# Fitting a nanobody to an aldo/keto reductase

A glutamate offers its negative charge beside a patch of leucines, valines and prolines on the target, an aldo/keto reductase from Actinomycetes. The binder is a 117-residue nanobody, numbered sequentially rather than by an antibody scheme.

Target sequence: MALWLCGGHHTVPQEETVEAFAGLVAEGTAGLLGVSNQAMWRVERARALAAAAGLPGYEVLQYQHSHLRPRLDVPSELFPDGSLGHAGPELLGYLRAEPVLTLVACSPLLAGAYVRQDKPLPADYDHPGTPARLAVPRDVARETGATVNQVVLAWQLGGRAPIVPLAGASSTAQLEENLSAVDLELTADQRDRLDGAH

Starting nanobody: EVQLVESGGGLVQTGGSLRLSCTASGSINSFLLIGWYRQVPGTQYELVAGIILETRLWYEDSVKGRFTISRDNAKNTLYLQMNSLKPEDTGMYYCAGISSETLRRSWGQGTQVTVSS

This is the structural model for those sequences.
Amino acid sequence: MALWLCGGHHTVPQEETVEAFAGLVAEGTAGLLGVSNQAMWRVERARALAAAAGLPGYEVLQYQHSHLRPRLDVPSELFPDGSLGHAGPELLGYLRAEPVLTLVACSPLLAGAYVRQDKPLPADYDHPGTPARLAVPRDVARETGATVNQVVLAWQLGGRAPIVPLAGASSTAQLEENLSAVDLELTADQRDRLDGAH
Amino acid sequence: EVQLVESGGGLVQTGGSLRLSCTASGSINSFLLIGWYRQVPGTQYELVAGIILETRLWYEDSVKGRFTISRDNAKNTLYLQMNSLKPEDTGMYYCAGISSETLRRSWGQGTQVTVSS
């Protein structure tokens, strides 16, 4: 259920999507869906329409979110308006401006690509900006004695907005590594460098 | 779906303390995020303090060092210890959680906290 929503379907016109949401609310089934793969202006419009109708709006955003940024020049059949399934700077700014919202972050560790040399970066992340950006969490990992995975998770968990990373684990060692990230506290300098990376 | 019931609100003078309790009808560990939201009249709800993934404590900047979130798993109860209260902490406080199974947020009914100057 939750994992399915991260992959979402988004070919429905904006007005039909809001109308479908309002219909689910009116039928008493609305709180069943988070929103994913929508531009924040569409999410805000839907929330405004729900409020004007006296109905609850979206409260949970379900988007892919990691420290690296995907390239924007590859069309997606699931995201006709670009790479809308990812939490970019615009979504993160919206999240901070709308305190009721929570982001559930999908694929926070890019299936191991941060730490395993035998795991290639997904094609969306194979672009000229990635090496410089990746150096930042690697430097922070060295400074803290943590793994790069732990730094990425701690960065998501410790931000000014509530973000819940959904990190998978295929072994006990991976699970223990991910759980240890909850104890990692980044300094303000480390957080600023991670936030400011290009 | 898990029901959440808050208690412990009230009137307190500036500098005072309150402890809020939230009792769940089921396991409190069934939530990806469970915490305390507050609403000052005329504003949006905001997360004040939360527990993410059962272990990571999260606090809004204005309450860090003054508020402490905790839980008792045996009693399925979430607590918020509020110290050094200020008039701007006045508001309706809600216990709420995002279910790990449905990703729906469940809300309690709220408990009023009023801090007199």

All structures and effects here come from computational prediction, and none is measured. Each variant carries mutations in the nanobody and is compared with the template, the best design up to that point.

## Variant 1

In CDR3, Arg104 lies against the target's Gly31 and Leu32 and hydrogen-bonds to the Gly31 backbone. What does R104L do?

Result: The variant is predicted to bind more tightly and becomes the template. Leu104 gives up the hydrogen bond and touches only target Leu32. In this setting, a nonpolar partner for that leucine may be worth more than the bond.

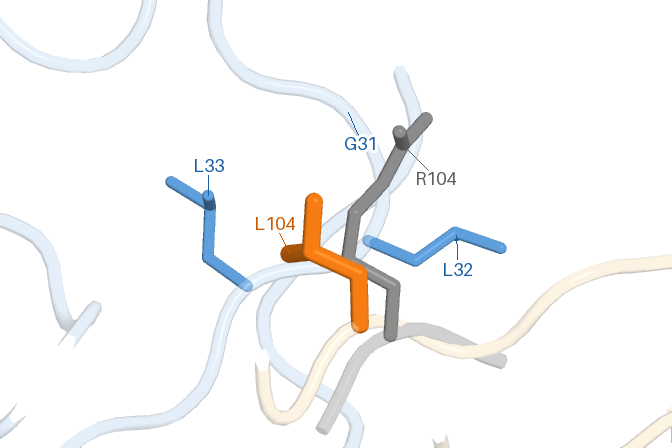
R104L beside target Gly31, Leu32 and Leu33, with the old side chain gray, the new one orange and the target blue. Only one of the repeated predictions is pictured each time, with dashes for its possible hydrogen bonds; the description keeps to bonds found in a majority of the models.

## Variant 2

The binder's Leu33 touches target Val164, Ile52 touches target Leu157 and Val164, and Leu104 touches target Leu32. How do L33I, I52G and L104W fare together?

Result: Predicted binding is far weaker, and no reliable pose emerges. Glycine strips a side chain from a hydrophobic contact, a plausible cause, though the other mutations may contribute.

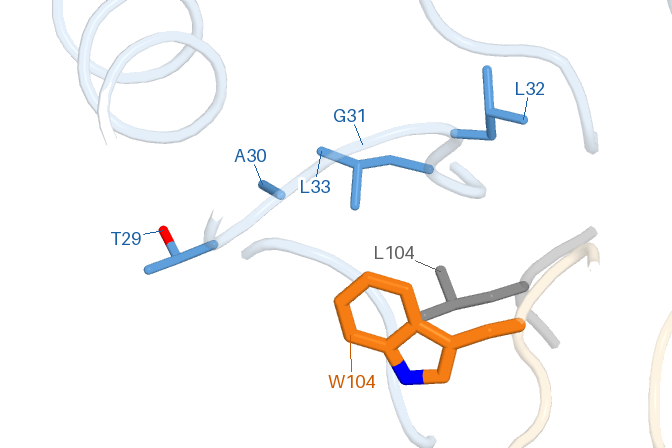
L104W overlaid on the template's pose, near target Gly31, Leu32 and Leu33.

## Variant 3

The binder's Thr55 grazes target Leu179 and Val182, while its Thr102 has no steady partner. What follows from T55V and T102P?

Result: The pair is predicted to diminish binding. Val55 settles against target Val182, and Leu103 gains a backbone hydrogen bond with target Ala2. However, the binder's Leu32 and Leu33 lose contacts with target Leu166 and Val164, and Arg105 loses its bond to the target's Val100 backbone. Proline may be reshaping CDR3, but its effect is not isolated.

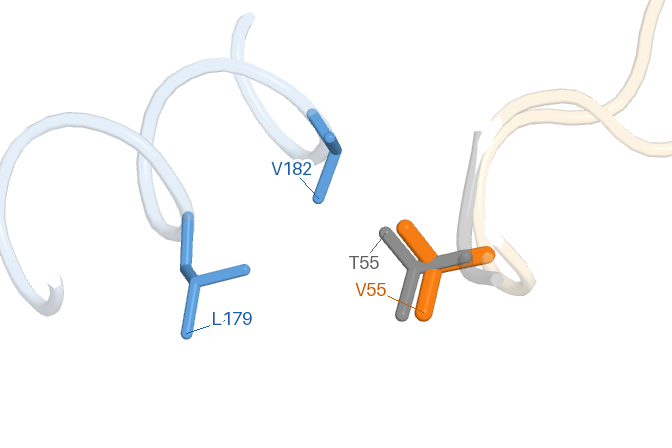
T55V near target Leu179 and Val182.

## Variant 4

Arg56 rests on target Leu157 and Val182 and bonds to the backbone of Val182 and Leu184. Trp58 covers target Arg160 through Pro162 and bonds to the Gly159 backbone, while Glu101 has no stable contact. What about R56Y, W58T and E101N?

Result: The variant is predicted to bind much more weakly, with no dependable placement. Threonine cannot cover the surface that a tryptophan ring does, which may explain part of the loss.

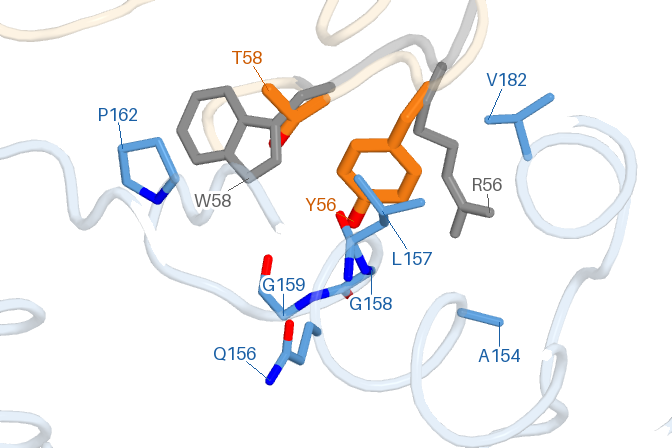
R56Y and W58T overlaid on the template's pose, near target Leu157, Gly159, Pro162 and Val182.

## Variant 5

The binder's Leu32 contacts target Val164 and Leu166, and Arg56 lies over target Leu157 and Val182. How does L32I with R56G compare?

Result: These mutations are predicted to diminish binding sharply, leaving the pose uncertain. Glycine removes side-chain packing and loosens CDR2, while isoleucine moves a branch next to the backbone. Either could be responsible.

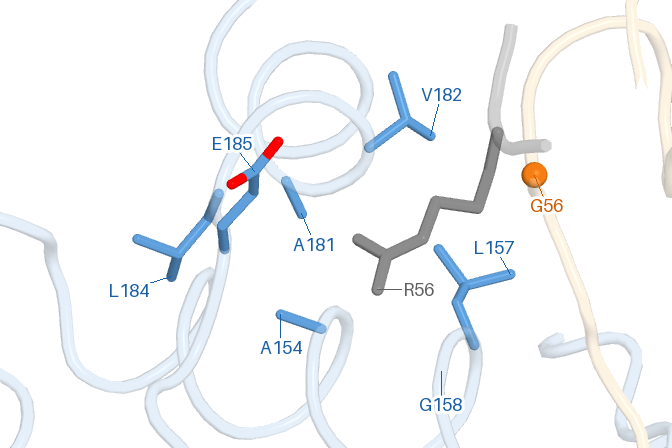
R56G near target Leu157, Val182, Leu184 and Glu185.

## Variant 6

What does L32F do alone, at the binder leucine that meets target Val164 and Leu166?

Result: Much weaker binding is predicted. Phe32 reaches the same partners, but the binder's neighboring Leu33 loses target Val164. The ring probably takes up too much room for both residues to sit well.

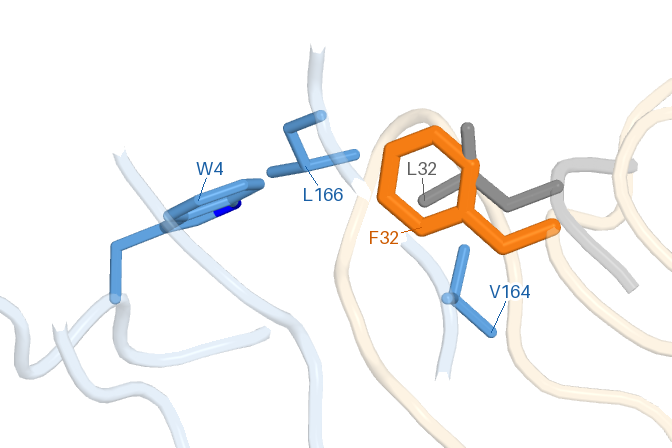
L32F near target Trp4, Val164 and Leu166.

## Variant 7

Leu103 in CDR3 leans on target Gln62. What is the effect of L103I?

Result: This single mutation is predicted to diminish binding greatly. Ile103 holds no steady contact with the target. The two side chains are isomers, so shape is the likely issue: isoleucine branches earlier and may not reach as leucine does.

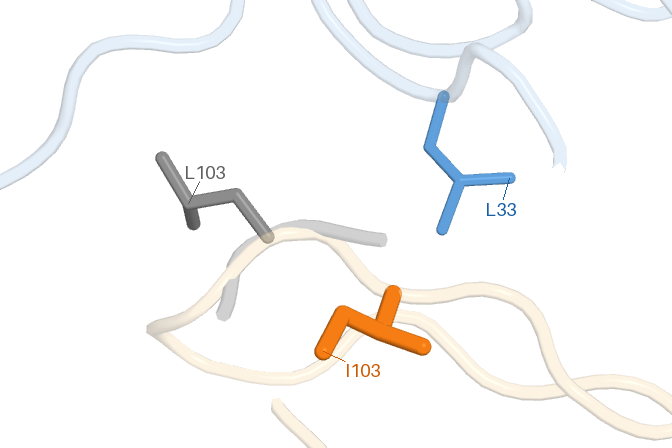
L103I near target Leu33, with the earlier binder overlaid on the new pose.

## Variant 8

Arg105 forms a salt bridge with target Glu59, touches target Leu32, and hydrogen-bonds to target Thr102 and the Val100 backbone. Arg56 lies on target Leu157 and Val182, and Ser100 has no regular partner. What do R56K, S100R and R105D do?

Result: The variant is predicted to bind far more weakly and cannot be placed with confidence. Aspartate would face Glu59 with a like charge, making repulsion a reasonable suspect among the three changes.

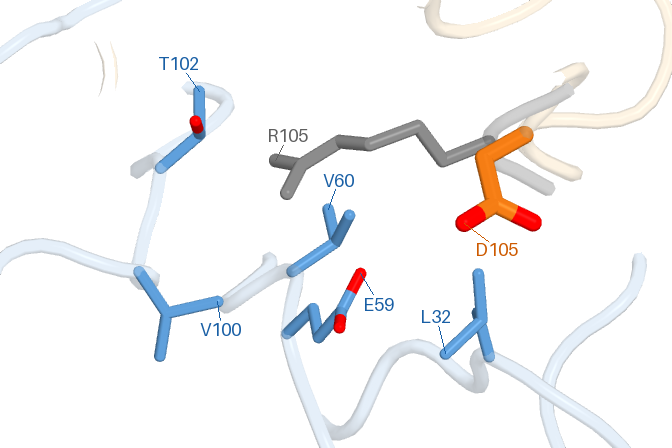
R105D overlaid on the template's pose, near target Glu59, Val100 and Thr102.

## Variant 9

Arg56 bonds to the target backbone at Val182 and Leu184, and Arg105 pairs with target Glu59. How do R56S and R105K perform?

Result: Together they are predicted to boost binding, and both enter the template. Ser56 still touches target Leu157 and Val182, without the backbone bonds. Lys105 keeps the salt bridge and the bond to target Val100, though not the one to target Thr102.

In the framework, Leu47 gains a backbone hydrogen bond with target Pro99 and Trp107 meets target Val100, while Gln44 loses its bond to target Arg47. Shorter side chains may let the nanobody seat better, but neither mutation can be credited alone.

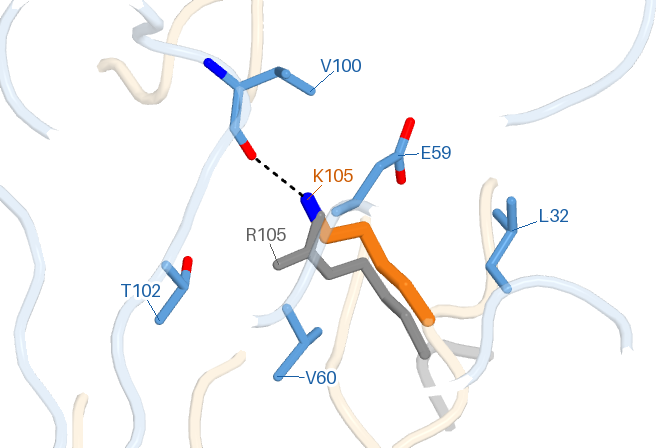
R105K near target Glu59, Val100 and Thr102.

## Variant 10

In CDR2, Ile52 contacts target Leu157 and Val164, and Leu53 contacts target Val164 and Pro165. What happens with I52H and L53S?

Result: Predicted binding falls steeply, and no trustworthy pose remains. Both replacements bring polar groups to a greasy surface, where they probably shed water without finding good partners.

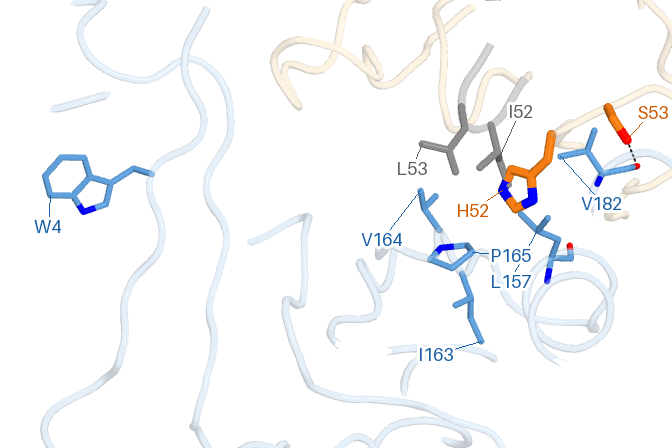
I52H and L53S near target Leu157, Val164 and Pro165.

## Variant 11

Ser56 touches target Leu157 and Val182, and the binder's Thr102 has no lasting contact. How do S56M and T102S compare?

Result: The variant is predicted to bind much more weakly. Met56 keeps the same partners and Ser102 gains none, while Leu104 slips off target Leu32. That hints at a shift in CDR3, but the contacts hardly explain so large a drop.

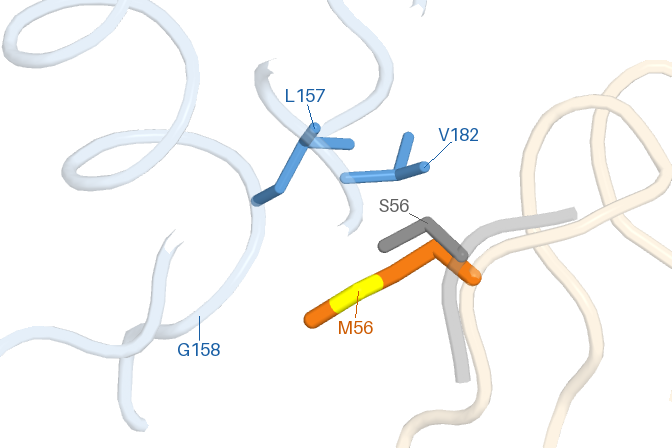
S56M near target Leu157, Gly158 and Val182.

## Variant 12

The binder's Leu33 meets target Val164, its Ile98 meets target Val60 and Thr102, and its own Thr102 has no steady partner. What comes of L33I, I98T and T102Y?

Result: The combination is predicted to diminish binding severely, with no convincing pose. Threonine would make the contact at 98 smaller and more polar, although the reshaped residue 33 or the bulky tyrosine could matter as much.

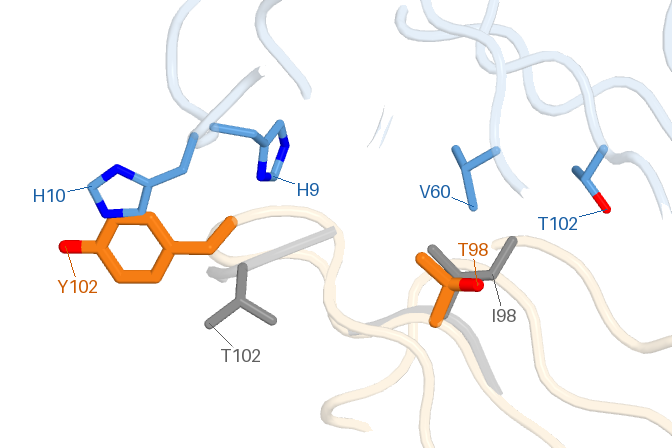
T102Y and I98T overlaid on the template's pose, near target His9, His10, Val60 and Thr102.

## Variant 13

Ser56 sits on target Leu157 and Val182, Glu101 has no fixed partner, and Leu104 now touches target Gly31, Leu32 and Leu33. What do S56Y, E101D and L104R do?

Result: Tighter binding is predicted, and all three mutations join the template. Tyr56 contacts the same nonpolar pair, perhaps covering it more fully, while Asp101 makes no steady contact. Arg104 lies along target Ala2, Ala30 and Gly31. Leu103 gains target Gln62, and Trp58 loses target Arg160.

This reverses the first mutation, so the best choice at 104 may depend on its surroundings, or the other changes may outweigh a cost there.

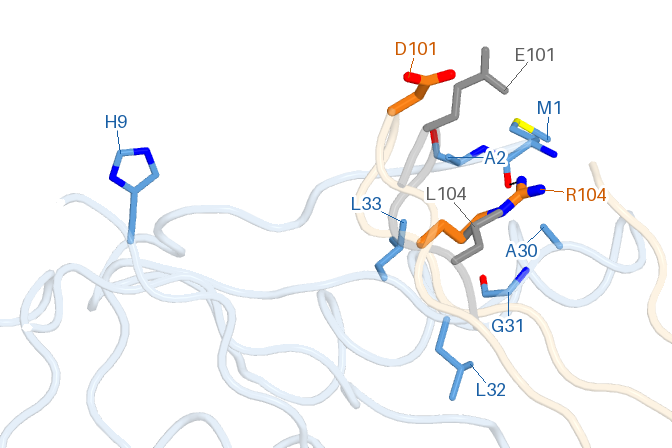
L104R and E101D near target Ala2, Ala30, Gly31 and Leu32.

## Variant 14

Tyr56 covers target Leu157 and Val182. Lys105 pairs with target Glu59 and hydrogen-bonds to the target backbone at Leu32 and Val100. How do Y56K and K105L fare?

Result: The variant is predicted to bind far more weakly, and its pose is unresolved. Leucine cannot form the salt bridge, and lysine brings charge to a nonpolar spot, so both may cost something.

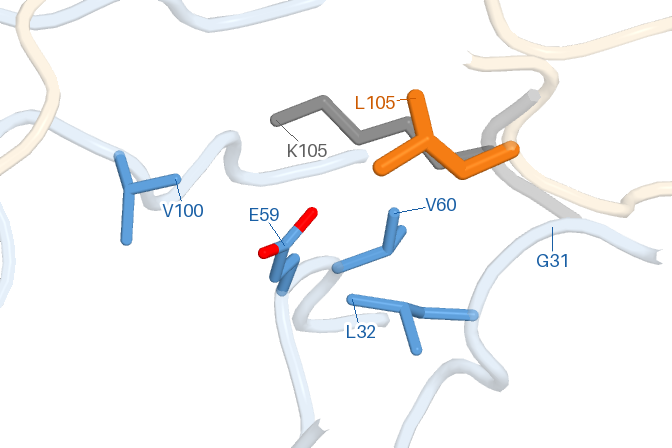
K105L overlaid on the template's pose, near target Leu32, Glu59 and Val100.

## Variant 15

Tyr56 lies on target Leu157 and Val182, Asp101 has no steady partner, and Arg104 touches target Ala2, Ala30 and Gly31. What follows from Y56R, D101R and R104E?

Result: The set is predicted to diminish binding markedly. Arg56 regains its backbone bonds and forms a salt bridge with target Glu185, Arg101 finds no partner, and Glu104 holds only target Gly31, with a backbone hydrogen bond. Among other shifts, Leu103 loses target Trp4, and the binder's Leu32 trades target Val104 for Val164. The added polar bonds apparently fail to offset the altered packing or the charge reversals in CDR3.

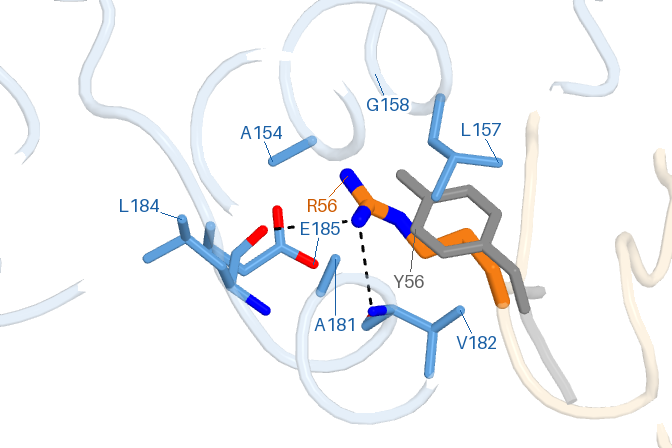
Y56R near target Leu157, Val182, Leu184 and Glu185.

## Variant 16

Ile52 contacts target Leu157 and Val164, and Arg104 contacts target Ala2, Ala30 and Gly31. What do I52W and R104K do together?

Result: Far weaker binding is predicted, without a reliable pose. Tryptophan may be too large for the space that isoleucine fills, though this variant cannot separate the two mutations.

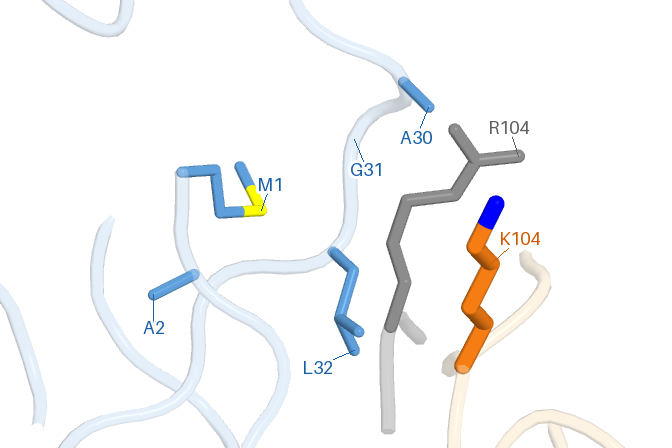
R104K near target Ala2, Ala30, Gly31 and Leu32.

## Variant 17

What does R104K do by itself, where arginine lies along target Ala2, Ala30 and Gly31?

Result: Predicted binding is essentially unchanged, and the template keeps arginine. Lys104 rests on target Leu32 instead, apparently an even trade. That points to I52W as the main problem in the previous variant.

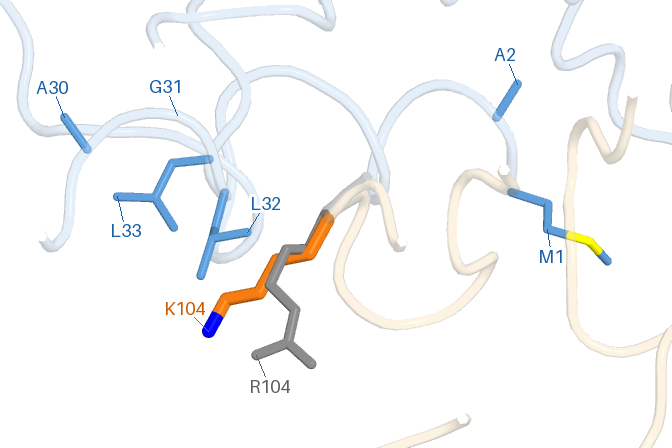
R104K near target Ala2, Gly31, Leu32 and Leu33.

## Variant 18

Tyr56 touches target Leu157 and Val182, the binder's Thr102 now touches target Ala2, and Arg104 spans target Ala2, Ala30 and Gly31. How do Y56R, T102S and R104P compare?

Result: The variant is predicted to bind much more weakly, with no credible placement. Proline constrains the backbone between Leu103 and Lys105 and could misalign both, but the other mutations may share the blame.

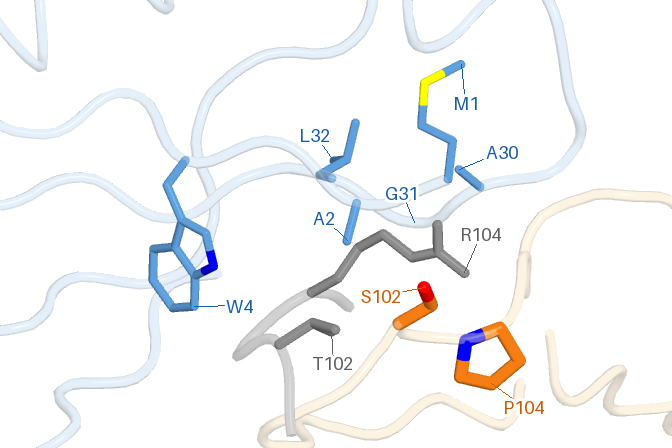
R104P and T102S overlaid on the template's pose, near target Ala2, Trp4, Ala30 and Gly31.

## The final design

The best design is variant 13, which differs from the start by R56Y, E101D and R105K. It has a confidently modelled interface and is predicted to bind far more tightly than the starting nanobody.

Final sequence: EVQLVESGGGLVQTGGSLRLSCTASGSINSFLLIGWYRQVPGTQYELVAGIILETYLWYEDSVKGRFTISRDNAKNTLYLQMNSLKPEDTGMYYCAGISSDTLRKSWGQGTQVTVSS

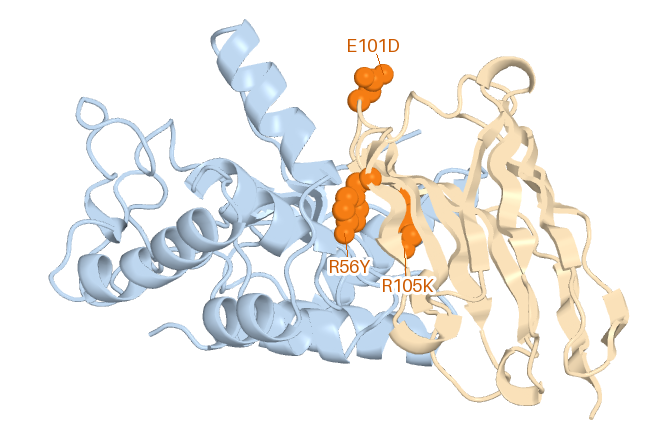
The whole final complex, with the target pale blue, the binder pale orange and the side chains that differ from the start as orange spheres.

## What this target wants

The predictions favor closely fitted aliphatic side chains over target Leu157 and Val164 through Leu166, supplied by the binder's Leu32, Leu33, Ile52 and Leu53. They also favor leucine at 103, against target Trp4 and Gln62, and a positive charge at 105, facing target Glu59. Every template retains Trp58 over target Pro162 and Ile98 near target Thr102, along with the framework's Tyr45 and Trp107, which end up against target Val100.

Binder positions 56 and 104 allow more choice. Serine and tyrosine at 56 each appear in improved variants, so arginine's polar bonds there seem dispensable. Leucine, arginine or lysine can serve at 104, depending on the template.

The clearest things to avoid are phenylalanine at 32, isoleucine at 103 and tryptophan at 52. On the less direct evidence of combined mutations, the predictions also disfavor polar residues at 52 and 53, glycine or a trimmed Trp58 in CDR2, proline in CDR3, and loss of the positive charge at 105.